HigB-2 is the toxin of a bacterial toxin-antitoxin pair, and here it is the target of a 120-residue nanobody.

The target sequence is: MIFIETSVFTREIKDLLPDEEYRMLQTAMMFRPDAGDIIRGGGGLRKIRWTLPGRGKRGALRVIYYWDPPETIYMLLPYKKTDQDDLTPEQLKFLRNMVKEWLI

The starting nanobody is: QWQLVESGGGLVQAGGSLRLSCTASGFTLIDPAVAWYRQTAGNEREWVAFINENGLAEYAKSVKGRFTISRDNAKNTVYLQMNSLKPEDTAVYYCATVRQLTRGVFRTHWGQGTPVTVSS

The site on the toxin centres on a helical stretch carrying Asp19, Arg23, Met24, Gln26, Thr27, Met30 and Phe31. Beside it lie a strand bearing Met1, Phe3 and Glu5, and the loop residues Arg32 and Pro53. Numbering runs sequentially along each chain and follows no antibody scheme. All structures and binding outcomes here are predictions, with no measurements behind them.

Each variant is built on the running best, initially the starting nanobody, and its substitutions carry forward only if it takes the lead.

Is the nanobody a worse binder after changing Ala33 to Leu in CDR1? Yes, it is predicted to bind worse. Alanine rests against the target's Phe31, whereas the leucine variant cannot be placed reliably on the toxin. The larger side chain may simply lack room.

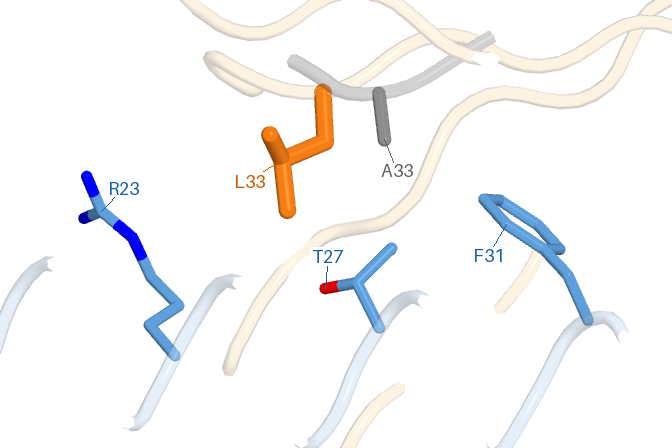
Ala33 to Leu, with the old side chain in gray, the new one in orange, and target residues Arg23, Thr27 and Phe31 in blue. Only one of the repeated predictions is pictured each time, with dashes for its possible hydrogen bonds; a bond that most other predictions lack is treated as absent in the text.

Does a variant combining Ala33 to Phe with Glu53 to Asp and Leu56 to Arg in CDR2 hold on more tightly? Seemingly not; its predicted grip loosens. The original residues meet the target's Phe31, Arg23 and Pro53, respectively. Crowding at position 33 is again plausible, but there is no dependable structure, and no substitution can be blamed alone.

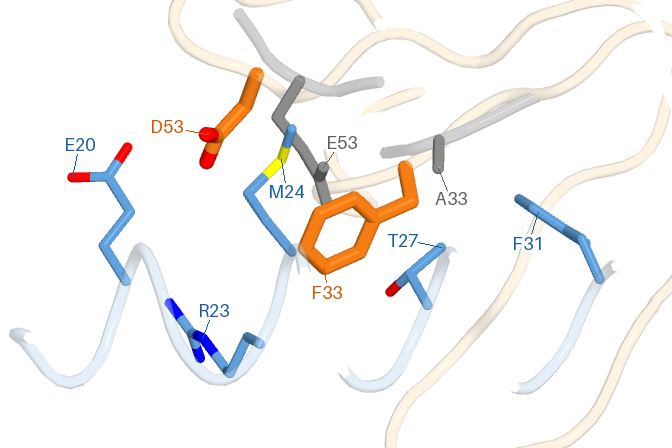
Ala33 to Phe and Glu53 to Asp, with target residues Arg23, Met24 and Phe31.

Is Phe50 to Tyr and Asn52 to Tyr in CDR2, plus Gly104 to Pro in CDR3, an upgrade or a downgrade? Neither; the prediction is a sideways move. Tyr52 settles against the target's Met24 and Trp50, and Pro104 keeps the backbone hydrogen bond to its Phe3. However, position 50 loses the target's Ala28, and salt bridges to its Arg23 and Arg32 disappear, so gains and losses may cancel.

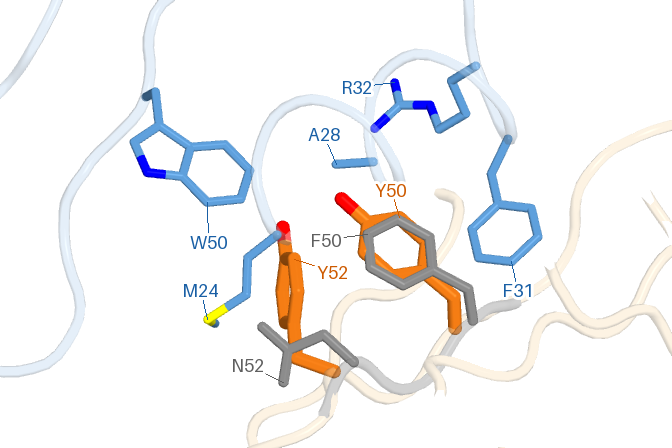
Phe50 to Tyr and Asn52 to Tyr, with target residues Met24, Ala28, Phe31 and Trp50.

Does combining Leu56 to Tyr, Gly104 to Ile and Phe106 to Gln raise binding? It doesn't; predicted binding falls sharply. In the running best, Gly104 and Phe106 of CDR3 hydrogen-bond to the backbone of the target's strand, and the ring lies among its Phe3, Arg23, Gln26 and Met30. Losing that ring is a reasonable suspect, though the variant yields no trustworthy structure to check.

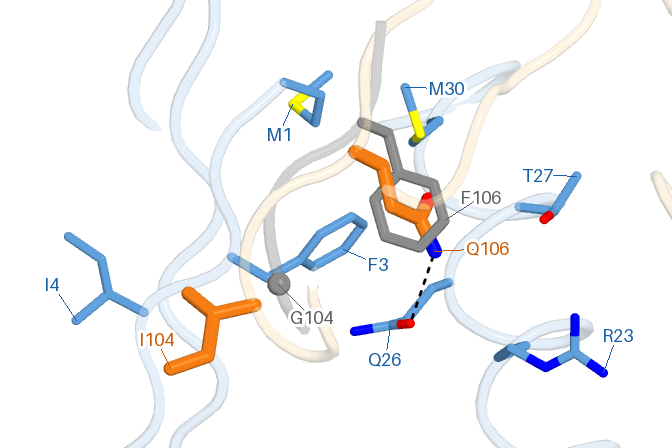
Phe106 to Gln and Gly104 to Ile, with target residues Met1, Phe3, Gln26 and Met30.

Does the Phe106 to Trp variant lose affinity? No, it gains predicted affinity and becomes the running best. Tryptophan keeps phenylalanine's contacts, reaches the target's Thr27 and hydrogen-bonds to its Gln26. A broader ring with an NH group appears to suit this partly polar patch, even though the binder's Glu53 and Glu58 lose their salt bridges.

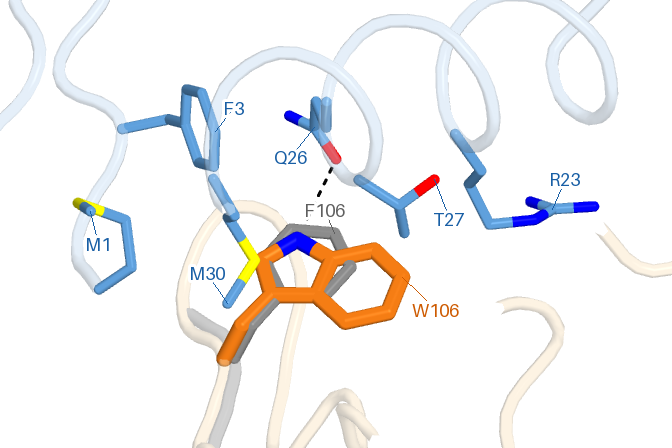
Phe106 to Trp, with target residues Phe3, Gln26, Thr27 and Met30.

Would you expect Ala33 to Val to help the binder engage? No, it is expected to hinder engagement. Valine touches the target's Thr27 as well as Phe31, and polar contacts appear elsewhere, but the binder's Val98 loses its own contact with Thr27. Together with the leucine result, this suggests position 33 is best kept small.

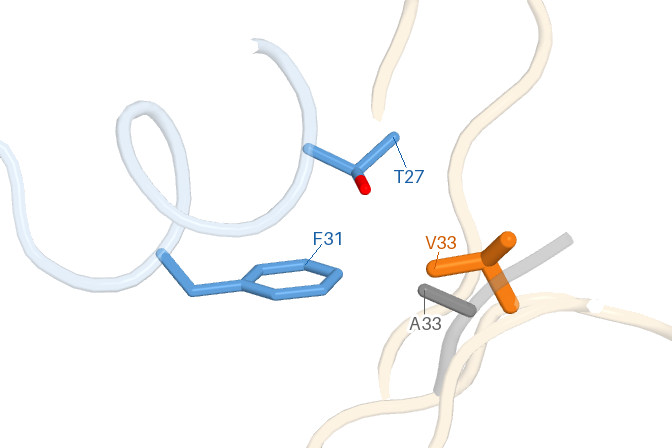
Ala33 to Val, with target residues Thr27 and Phe31.

Is the binder worse than the running best after Gln100 to Arg in CDR3? No, it is predicted to bind better, and Arg100 carries forward. Glutamine only grazes the target's Arg23 and Gln26. Arginine forms a salt bridge with its Asp19, hydrogen-bonds to Gln26 and lies along Arg23, while the binder's Arg103 gains contacts with the target's Asp19, Tyr22 and Gln26. These gains apparently outweigh placing a positive charge near Arg23.

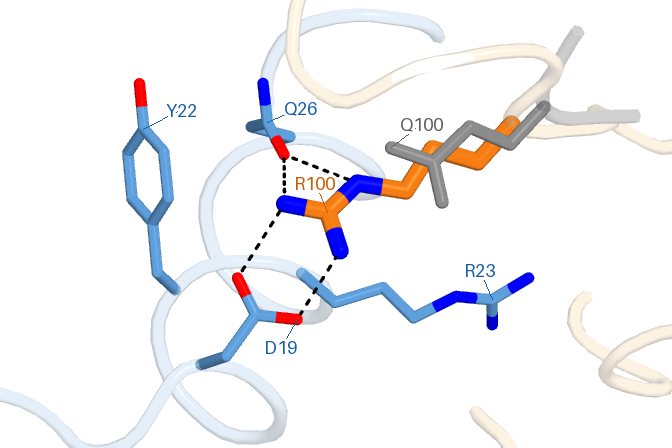
Gln100 to Arg, with target residues Asp19, Tyr22, Arg23 and Gln26.

Does a variant with Pro32 to Asp in CDR1, Asn52 to Tyr in CDR2 and Val98 to Ala in CDR3 hold on more tightly? Seemingly yes; predicted binding improves, and all three join the running best. Where asparagine just brushes the target's Met24, Tyr52 hydrogen-bonds to that residue's backbone and lies against Met24, Thr27 and Pro53. The binder's Asp32 makes no lasting contact, and Ala98 keeps the target's Phe31 but gives up Met30. Tyrosine offers the most visible explanation, but the credit belongs to the set.

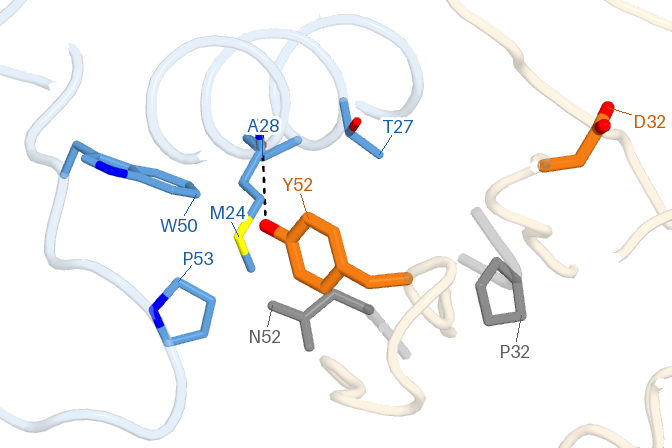
Asn52 to Tyr and Pro32 to Asp, with target residues Met24, Thr27 and Pro53.

Is Arg103 to Tyr in CDR3 an upgrade or a downgrade? A predicted downgrade. Tyrosine still leans on the target's Glu5 and Tyr22 and hydrogen-bonds to Glu5. But a neutral ring cannot replace arginine's salt bridges to Glu5 and Asp19, and the backbone bond to the target's Gln26 goes too. This acidic patch seems to favor positive charge.

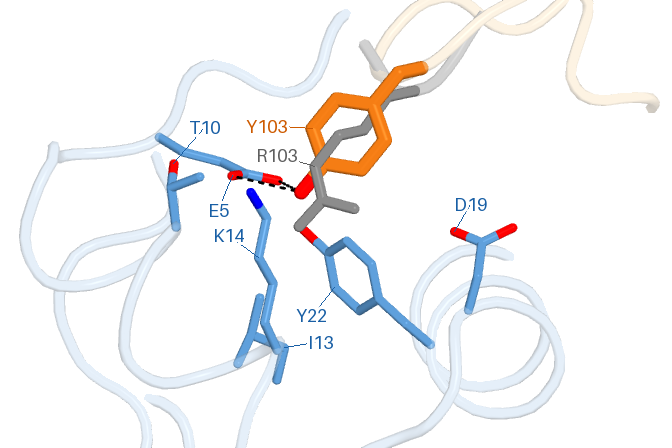
Arg103 to Tyr, with target residues Glu5, Asp19 and Tyr22.

Does Thr97 to Phe in CDR3 raise binding? It doesn't; computed binding drops. Threonine only skims the target's Phe31, and phenylalanine finds no stable partner. The cost may be indirect, since the binder's Tyr52 loses its hydrogen bond to the target's Met24, and Arg103 no longer lies snugly against the target's Glu5.

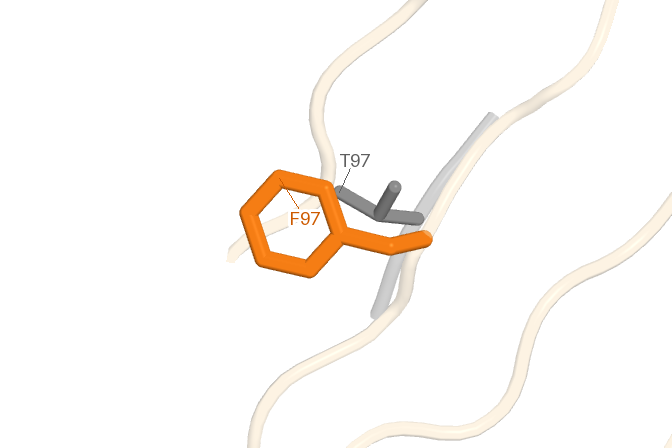
Thr97 to Phe, with no target residue near enough to be drawn.

Does the Phe50 to Ile variant lose affinity? Yes, and the predicted loss is large. Isoleucine keeps the target's Phe31 but no longer reaches its Ala28. The binder's Ala33 also slips from Phe31 to Thr27, and Tyr52 loses its hydrogen bond. The flat ring probably organizes this part of the interface in a way a branched chain cannot.

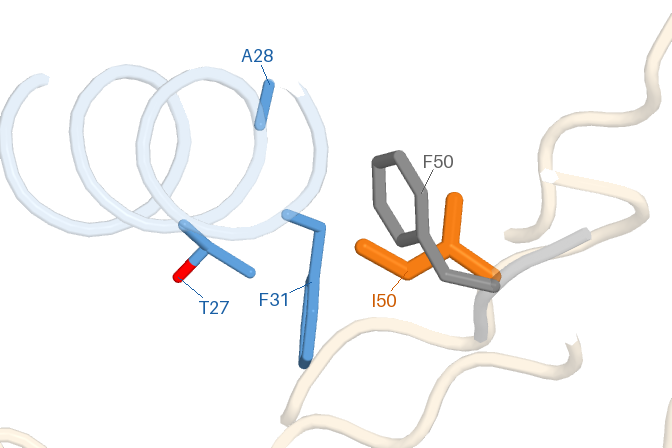
Phe50 to Ile, with target residues Thr27, Ala28 and Phe31.

Would you expect Arg100 to Asp to help? No, it is predicted to hinder engagement. Aspartate turns the repulsion with the target's Arg23 into a salt bridge, but gives up the bonds to its Asp19 and Gln26. The binder's Arg103 loses Asp19 as well, suggesting that this network is worth more than pairing with Arg23.

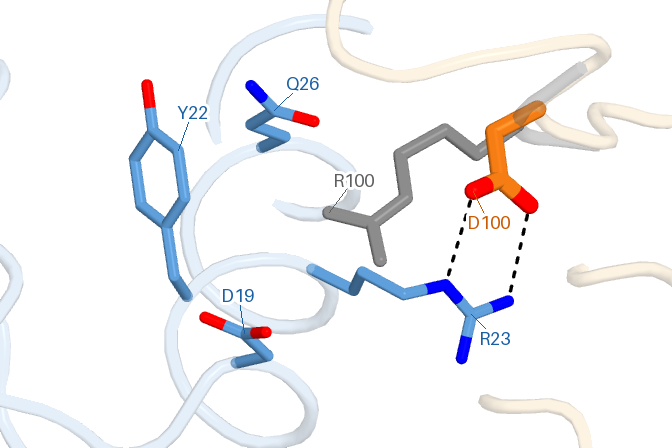
Arg100 to Asp, with target residues Asp19, Arg23 and Gln26.

Is the binder worse after changing Trp106 back to Phe? No, predicted binding is about the same, so tryptophan stays. Phenylalanine loses the target's Arg23 but retains its Phe3, Gln26, Thr27 and Met30, along with the backbone bond to Met1. Tryptophan's earlier advantage may depend on surroundings that have since changed.

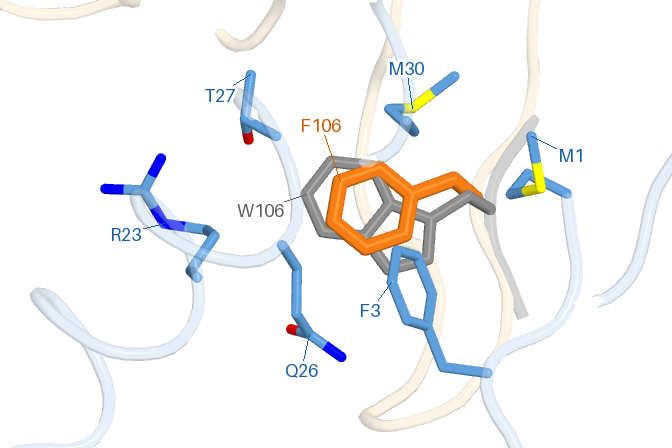
Trp106 to Phe, with target residues Phe3, Arg23, Thr27 and Met30.

Does a variant with Tyr52 to Phe, plus Ala96 to Gly and Trp106 to Leu in CDR3, hold on more tightly? Seemingly not; its modelled grip loosens. Phe52 keeps the ring's contacts but has no hydroxyl to bond to the target's Met24. Leu106 loses the target's Arg23 and Thr27, while position 96 hardly meets the toxin either way. Any of the three could contribute.

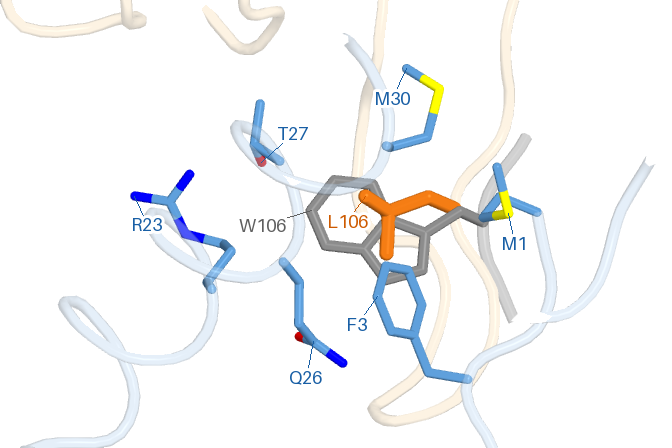
Trp106 to Leu, with target residues Phe3, Arg23, Thr27 and Met30.

Is Trp106 to Asn an upgrade or a downgrade? A downgrade in predicted binding. The backbone bond to the target's Met1 survives, but the small polar side chain rests only against Met30. This single substitution suggests that covering the surrounding surface matters beyond the backbone pairing.

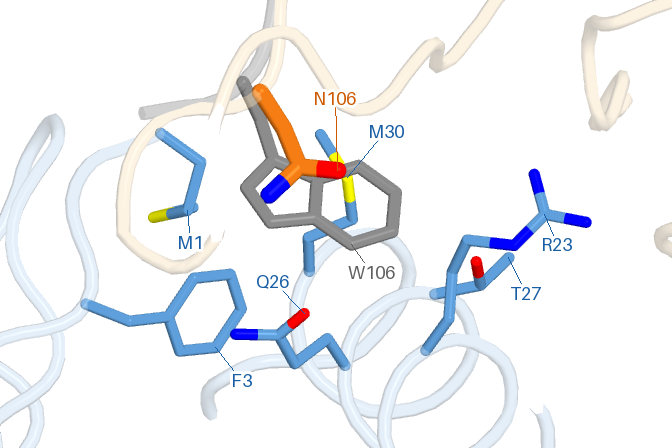
Trp106 to Asn, with target residues Met1, Phe3 and Met30.

Does Leu56 to Gln raise binding? It doesn't; predicted binding is flat. Either side chain sits against the target's Pro53, so this contact does not seem to need a hydrophobic partner. The binder's Tyr52 loses its hydrogen bond at no evident cost, a caution against blaming other setbacks on that bond alone.

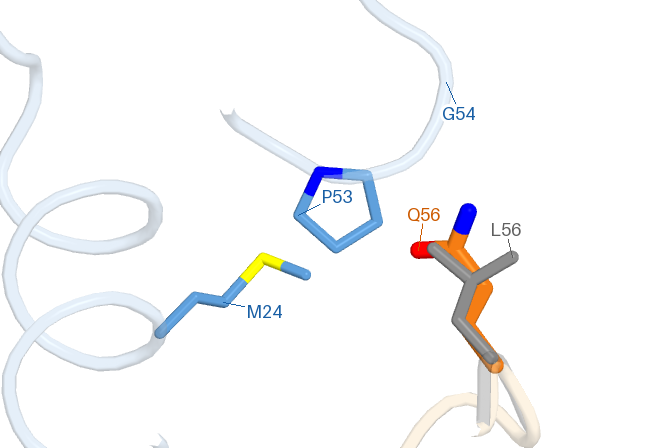
Leu56 to Gln, with target residues Met24, Pro53 and Gly54.

Does a variant with Glu53 to Asp, Ala98 to Tyr and Trp106 to His lose affinity? Yes, predicted affinity falls steeply. Asp53 preserves the salt bridge to the target's Arg23, and Tyr98 spreads over its Thr27, Met30 and Phe31. His106 keeps only the target's Phe3, losing even the backbone bond to Met1. Tyrosine may intrude on space that position 106 normally fills, but the effects cannot be separated.

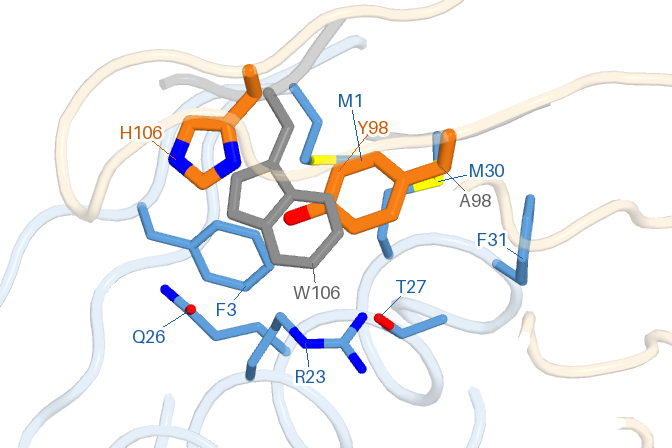
Trp106 to His and Ala98 to Tyr, with target residues Met1, Phe3, Thr27, Met30 and Phe31.

Would you expect Tyr52 to Arg to help the binder engage? No, modelled engagement seems unaffected. Arginine loses the target's Thr27 and Pro53 but still lies against Met24 and hydrogen-bonds to its backbone. A long side chain with a donor at its tip can apparently stand in for tyrosine.

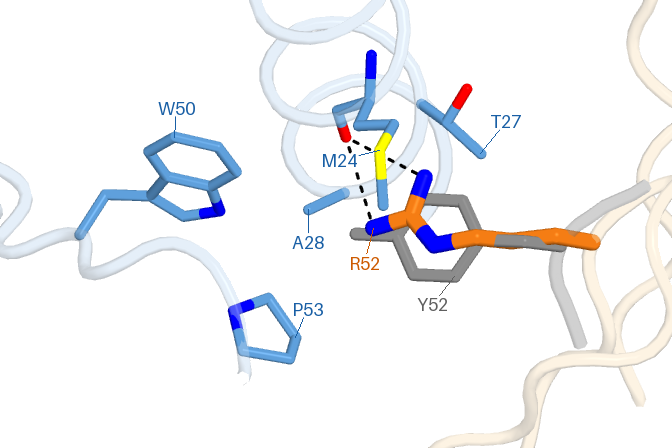
Tyr52 to Arg, with target residues Met24, Thr27 and Pro53.

Is the binder worse than the running best after Leu56 to Trp? No, it is predicted to bind about the same. The large ring meets the target's Pro53 just as leucine and glutamine do, which points to a tolerant position.

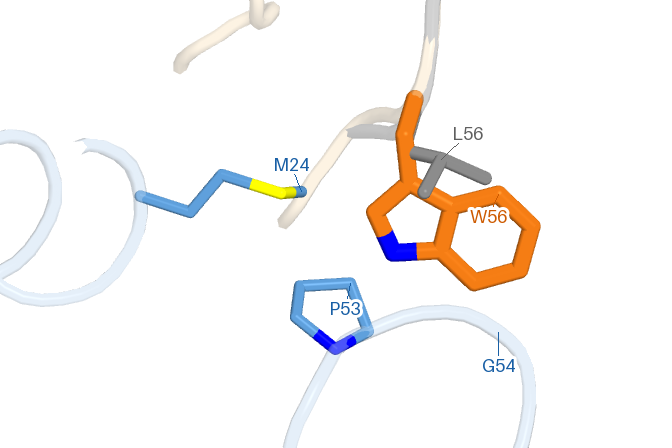
Leu56 to Trp, with target residues Met24, Pro53 and Gly54.

The best design overall carries Pro32 to Asp, Asn52 to Tyr, Val98 to Ala, Gln100 to Arg and Phe106 to Trp. It is predicted to bind far better than the starting nanobody, and its interface is modelled with confidence.

Its sequence is: QWQLVESGGGLVQAGGSLRLSCTASGFTLIDDAVAWYRQTAGNEREWVAFIYENGLAEYAKSVKGRFTISRDNAKNTVYLQMNSLKPEDTAVYYCATARRLTRGVWRTHWGQGTPVTVSS

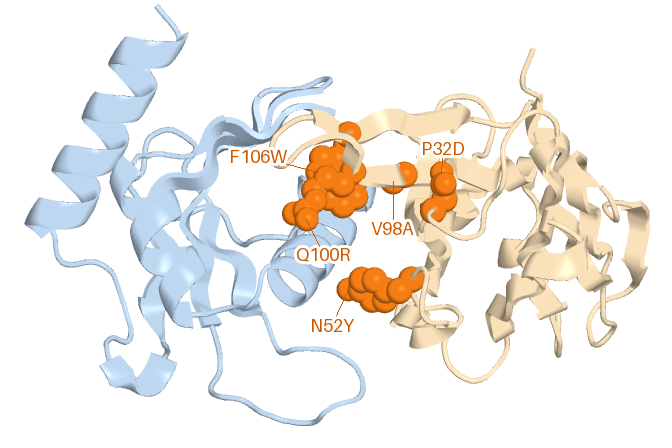
The whole final complex, with the target in pale blue, the binder in pale orange and side chains that differ from the start as orange spheres.

So what does HigB-2 want from a binder? The predictions favor a close fit around its Phe31, supplied by the binder's Ala33, Ala35, Tyr37, Phe50 and Ala98. They favor CDR3 backbone bonds to the target's strand from positions 104 and 106, with tryptophan or phenylalanine at 106, and arginines at 100 and 103 facing the acidic patch formed by the target's Asp19 and Glu5. Tyrosine or arginine at binder position 52 serves against the target's Met24, while position 56 accepts quite different side chains. They argue against adding bulk at 33 or 97, trading the ring at 50 for isoleucine, removing the positive charge at 100 or 103, and putting a small polar residue at 106.